User: How can a binder cover aromatic side chains and exposed loop backbone while satisfying the polar groups among them? That is the problem at this site on a putative arylesterase from Megasphaera.

Target: MKLLCLGDSLTYGFAVQPDQSWTALVSAKSLIHIDNEGQCGDTTTGMVYRLHQFDLSRYDAFFVMGGSNDILLDGDLENICRNIRNIVTTFKAQGKPVYLGIPPLTTMESAMYGWQNARDVEKHNDQLRQYRQWLLSYGKETGCHIIDFYEALFNAKRRTGRNLYADGVHPNAEGYAVLAREVLKVMGG

Starting minibinder: LAEFAKALEGLSDEEVKDIKDNIKWVFRFAKKNGGSLEQVKAMLVLALKGALENADNLDEVIDELVEFYKKVAASDDDEEAFAELDKVRN

Expert: Burying nonpolar surface generally helps, but polar groups that lose water need new partners. All structures and effects here come from a model that predicts and rates interfaces, and none is confirmed by experiment.

User: What does E14→K do in the binder's second helix?

Expert: E14 has no steady contact with the target. The change is predicted to strengthen binding greatly, and this mutant becomes the template for further changes. K14 makes no lasting contact either, but binder D18 now rests against target Y12. The charge reversal may act indirectly, though the contacts don't explain so large an effect.

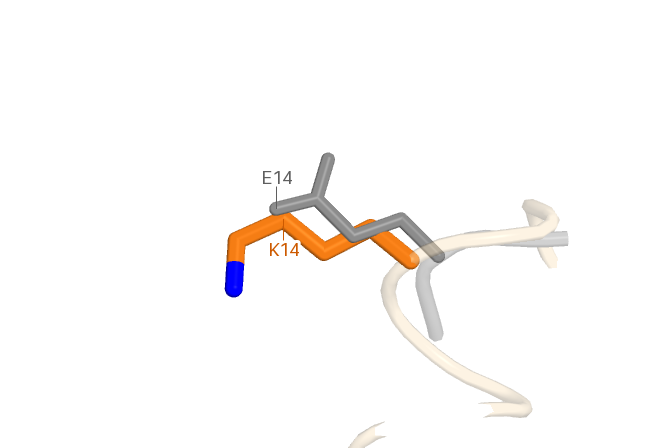
E14→K, with the old side chain gray and the new one orange; target residues, blue in other close-ups, are too distant to appear. In every panel, a dashed line is a polar contact in that particular model; the text goes by what most predictions agree on, which may be fewer bonds.

User: What about D18→F/K32→Y/E53→R?

Expert: In the template, D18 touches target Y12, K32 touches target L73, and E53 hydrogen-bonds to target Q17. Predicted affinity decreases sharply. F18 meets target Y12 and P18, its backbone bonding to Y12, and R53 still bonds to target Q17, but Y32 loses steady contact. That loss may contribute, though the three effects can't be separated.

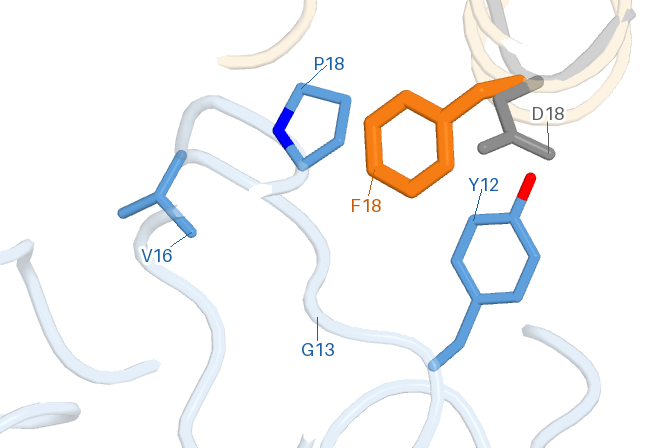
D18→F near target Y12, G13, V16 and P18, with the old binder laid onto the new pose.

User: And F29→A/L46→Q/A47→L?

Expert: F29 lies against target L72, L73 and W115, L46 against target F14, A15, Y113 and D167, and A47 against target F14. The combination is predicted to weaken binding. Of those target partners, A29 keeps only W115 and Q46 only Y113, while L47 stays on F14. Reduced nonpolar coverage is a plausible cause.

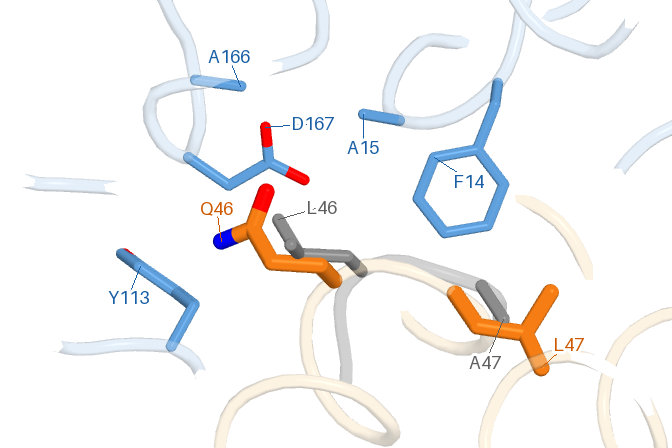
L46→Q/A47→L with target F14, A15, Y113, A166 and D167.

User: How does L46→R fare alone?

Expert: This third-helix leucine spans target F14, A15, Y113 and D167. Replacing it is predicted to destabilize the complex. R46 forms a salt bridge with target D167 but leaves F14 and A15, and binder Q39 and A42 come off target Y113. The charge pair and some new contacts along the second helix apparently cannot repay the lost packing.

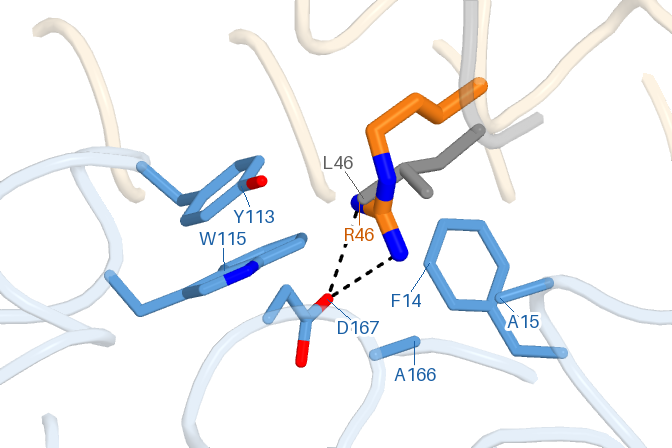
L46→R amid target F14, A15, Y113, W115, A166 and D167.

User: What happens with N22→D?

Expert: N22, in the second helix, hydrogen-bonds to target Y12 and sits against both it and target C40. The change is predicted to be severely damaging. The binder can no longer be placed reliably, so new contacts are unknown. Aspartate lacks the amide's hydrogen-bond donor and may put a charge where water cannot easily reach it.

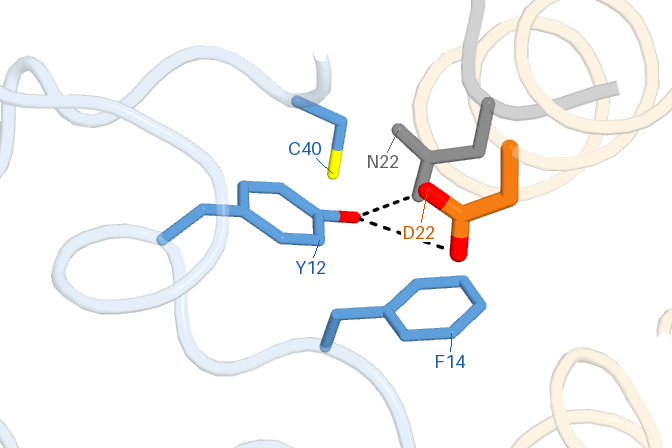
N22→D with target Y12, F14 and C40.

User: And E53→D?

Expert: E53 reaches from a binder loop to hydrogen-bond with target Q17. The change is predicted to be tolerated, with no clear gain, so the template keeps E53. D53 makes the same bond, suggesting that either length of acid serves.

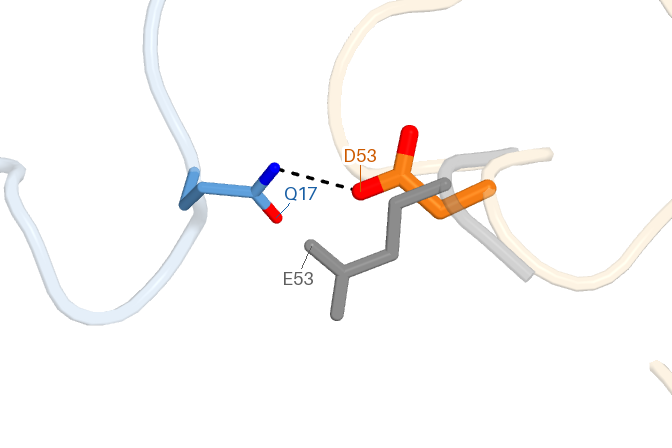
E53→D beside target Q17.

User: What does A42→V do?

Expert: A42, in the third helix, faces target Y113. The predicted effect is negative. Valine touches the same residue, so the contacts offer no clear cause, although its branched side chain may crowd the ring or suit the helix less well.

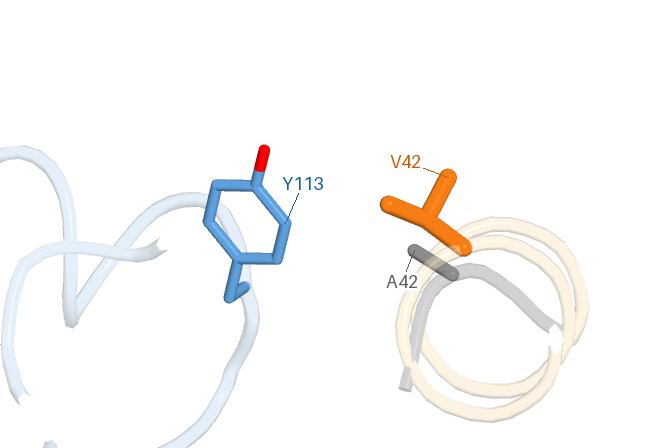
A42→V beside target Y113.

User: How about the binder's Q39→A?

Expert: This third-helix glutamine bonds to the backbone of target M112 and leans on target Y113. Predicted affinity increases, and A39 joins K14 in the template. Alanine keeps the Y113 contact without the bond, while the backbone of binder K49 gains a hydrogen bond to target Q17. Perhaps the smaller residue lets the helix settle differently.

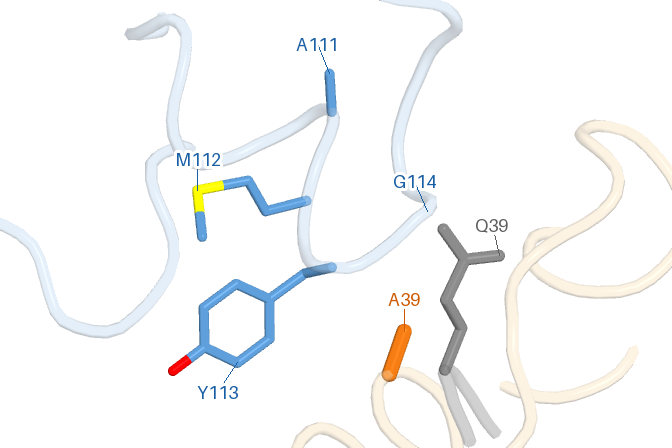
Binder Q39→A with target A111, M112, Y113 and G114.

User: What follows from D18→N?

Expert: D18 rests on target Y12 from the second helix. The change is predicted to weaken binding. N18 keeps that contact, but the bond from binder K49 to target Q17 disappears. The charge may help position the binder, though nothing local explains the result.

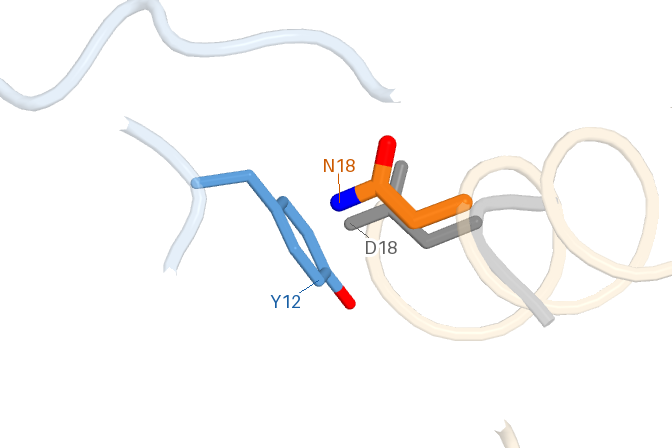
D18→N next to target Y12.

User: And A51→P?

Expert: A51 lies in a loop, with no consistent target partner. Predicted affinity is essentially unchanged, and the template keeps alanine. Proline also lacks a steady partner, and binder K49 and E53 lose their bonds to target Q17, which suggests those bonds count for little.

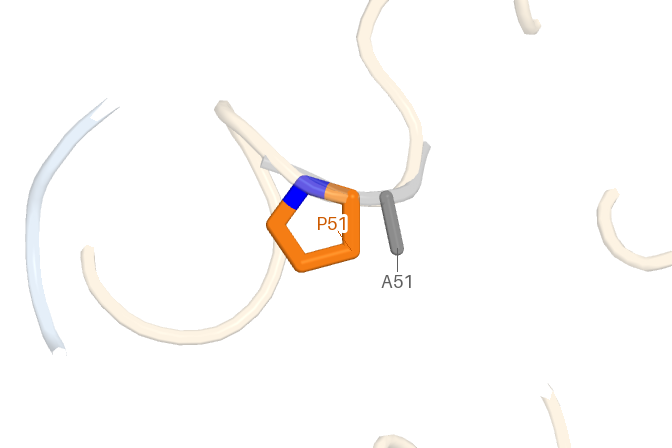
A51→P, with no target residue near enough to draw.

User: What about A47→I?

Expert: A47 meets target F14 from the third helix. The change is predicted to be damaging. I47 still touches that ring, but the hydrogen bond to target Y12 passes from binder N22 to D18, among other rearrangements. The added bulk probably shifts how the helices sit.

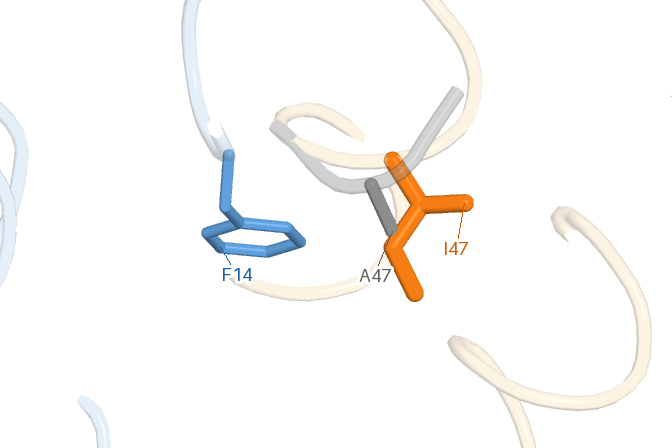
A47→I against target F14.

User: How does K49→S fare?

Expert: K49, in the third helix, bonds to target Q17 through its backbone. The predicted effect is neutral, so lysine stays. Serine only grazes Q17, again suggesting that this bond is dispensable.

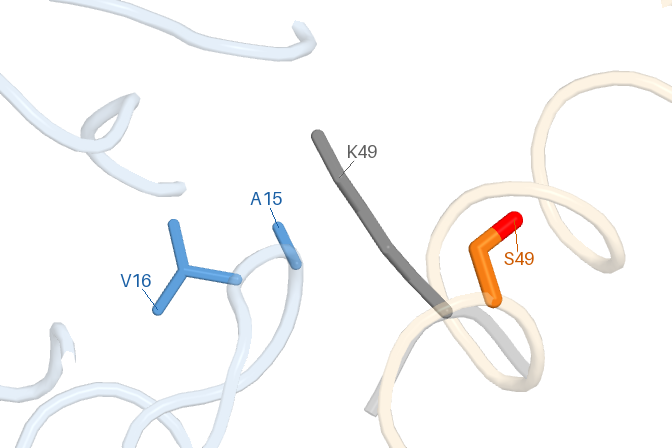
K49→S near target A15 and V16.

User: And M43→F?

Expert: M43 fits against target Y113 and W115 from the third helix. Predicted affinity decreases. Phenylalanine keeps both partners, but binder N22 loses its bond to target Y12, as does K49 to target Q17. A rigid ring may fit here less readily than flexible methionine.

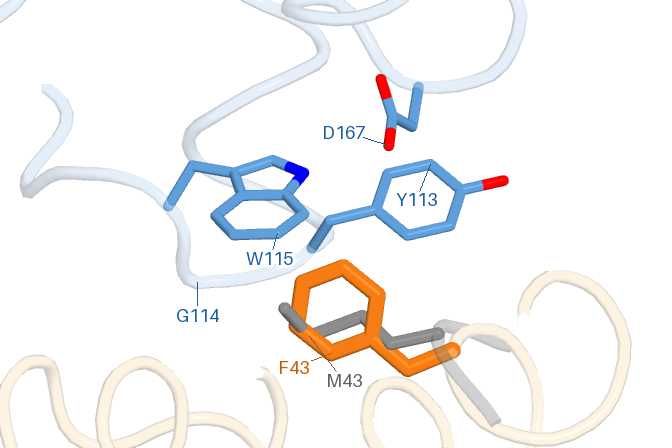
M43→F with target Y113, G114, W115 and D167.

User: What does D18→V/A39→F/A47→L do?

Expert: The old residues touch target Y12, Y113 and F14, respectively. This mutant is predicted to destabilize the complex greatly. Those contacts persist, with F39 adding target G114 and W115 and L47 adding target A15. However, binder N22 loses its bond to target Y12, and binder F29 leaves target L72 and L73. Together, the substitutions may push the second helix out of position.

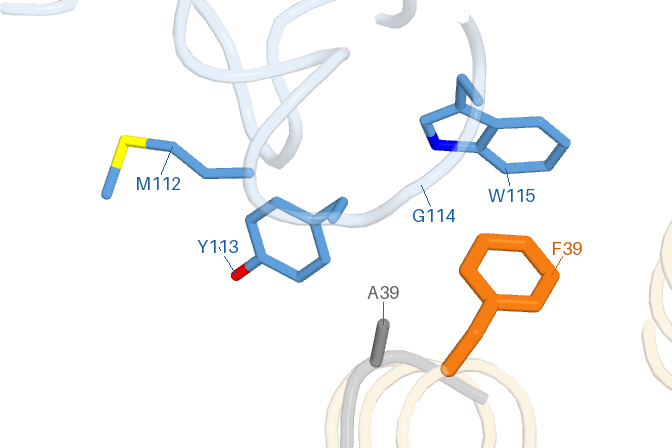
A39→F with target M112, Y113, G114 and W115.

User: What about W25→M/A39→Q/A51→P?

Expert: W25, in the second helix, contacts target S9, F14, C40, G41, W115 and H170. A39 touches target Y113, and A51 has no steady partner. The combination is predicted to be advantageous and becomes the template.

M25 keeps all of tryptophan's partners except H170. Binder Q39 bonds to the backbone of target A111 and M112, and P51 brushes target Y12. Binder K17 and D21 now engage the target's own Q39, while the bonds to target Q17 disappear. Methionine may let the helix seat more comfortably, since proline alone is neutral and alanine outperforms glutamine when W25 is present. Still, no mutant isolates W25→M, and the changes may depend on each other.

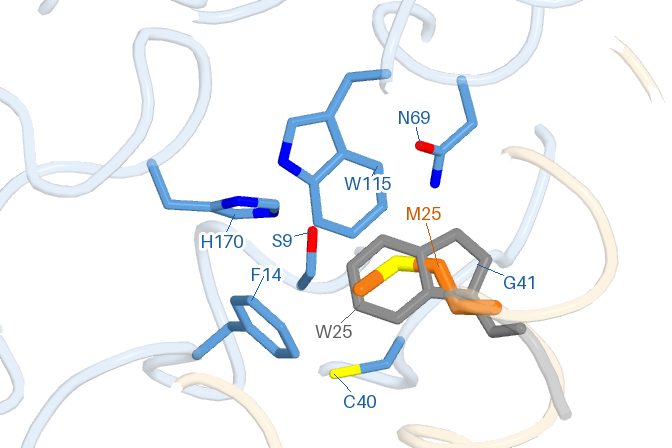
W25→M among target S9, F14, C40, G41, N69, W115 and H170.

User: And A47→Y on this template?

Expert: A47 still lies against target F14. The predicted effect is strongly negative. Tyrosine gains no new partner, while binder K17 and D21 leave target Q39 and binder N22 loses its bond to target Y12. As with isoleucine, there seems to be too little room.

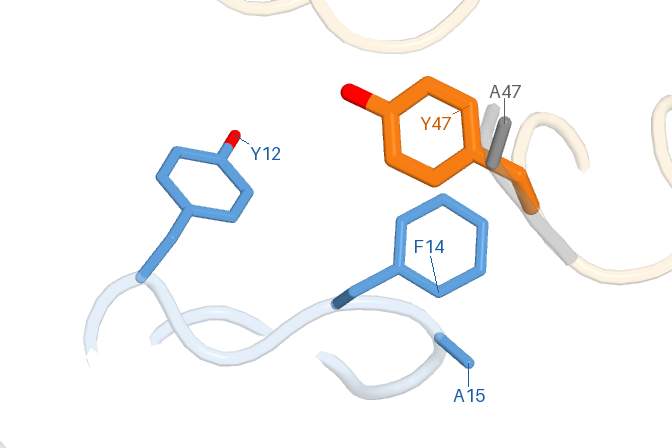
A47→Y with target Y12, F14 and A15.

User: How does K32→V/Q39→T/M43→Y fare?

Expert: K32 touches target L73 and forms a salt bridge with target D74. Binder Q39 bonds to the backbone of target A111 and M112, and M43 meets target Y113 and W115. The mutant is predicted to weaken binding greatly. Y43 hydrogen-bonds along target Y113 to W115, but V32 loses the salt bridge, T39 loses the backbone bonds, and binder A42 leaves target Y113. Those losses, or crowding by the ring, may outweigh the new bonds.

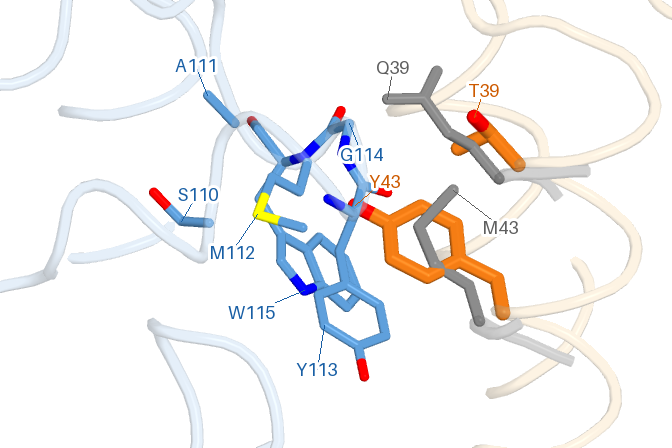
Binder Q39→T/M43→Y with target S110, A111, M112, Y113, G114 and W115.

User: Which design comes out best overall?

Expert: The E14→K/W25→M/A51→P mutant, whose predicted binding is far stronger than the start's and whose interface is modelled with confidence.

Its sequence: LAEFAKALEGLSDKEVKDIKDNIKMVFRFAKKNGGSLEQVKAMLVLALKGPLENADNLDEVIDELVEFYKKVAASDDDEEAFAELDKVRN

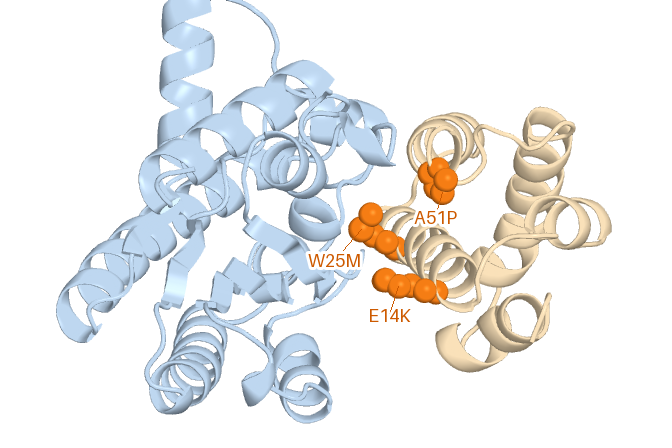
The whole final complex, with the target pale blue, the binder pale orange and side chains that differ from the start as orange spheres.

User: So what does this target want from a binder?

Expert: The predictions favor two helices presenting a closely fitted nonpolar face. Binder M25 covers target F14, C40 and W115, and F29 covers target L72, L73 and W115. Flexible M43 meets target Y113 and W115, while L46 spans target F14, A15 and Y113. Alanine is preferred at binder positions 42 and 47, directly against the target's rings.

Around that face, the predictions favor a neutral amide at binder position 22 for target Y12, aspartate at 18, and lysine at 14 despite its lack of direct contact. Binder K32 pairs with target D74, though its contribution is never isolated. Binder position 39 accommodates alanine or glutamine, and 49, 51 and 53 tolerate the changes tried.

The predictions disfavor an acid at binder position 22, arginine at 46, extra bulk at 42 or 47, and an aromatic ring at 43. A new salt bridge or hydrogen bond is not expected to help reliably if it costs existing packing.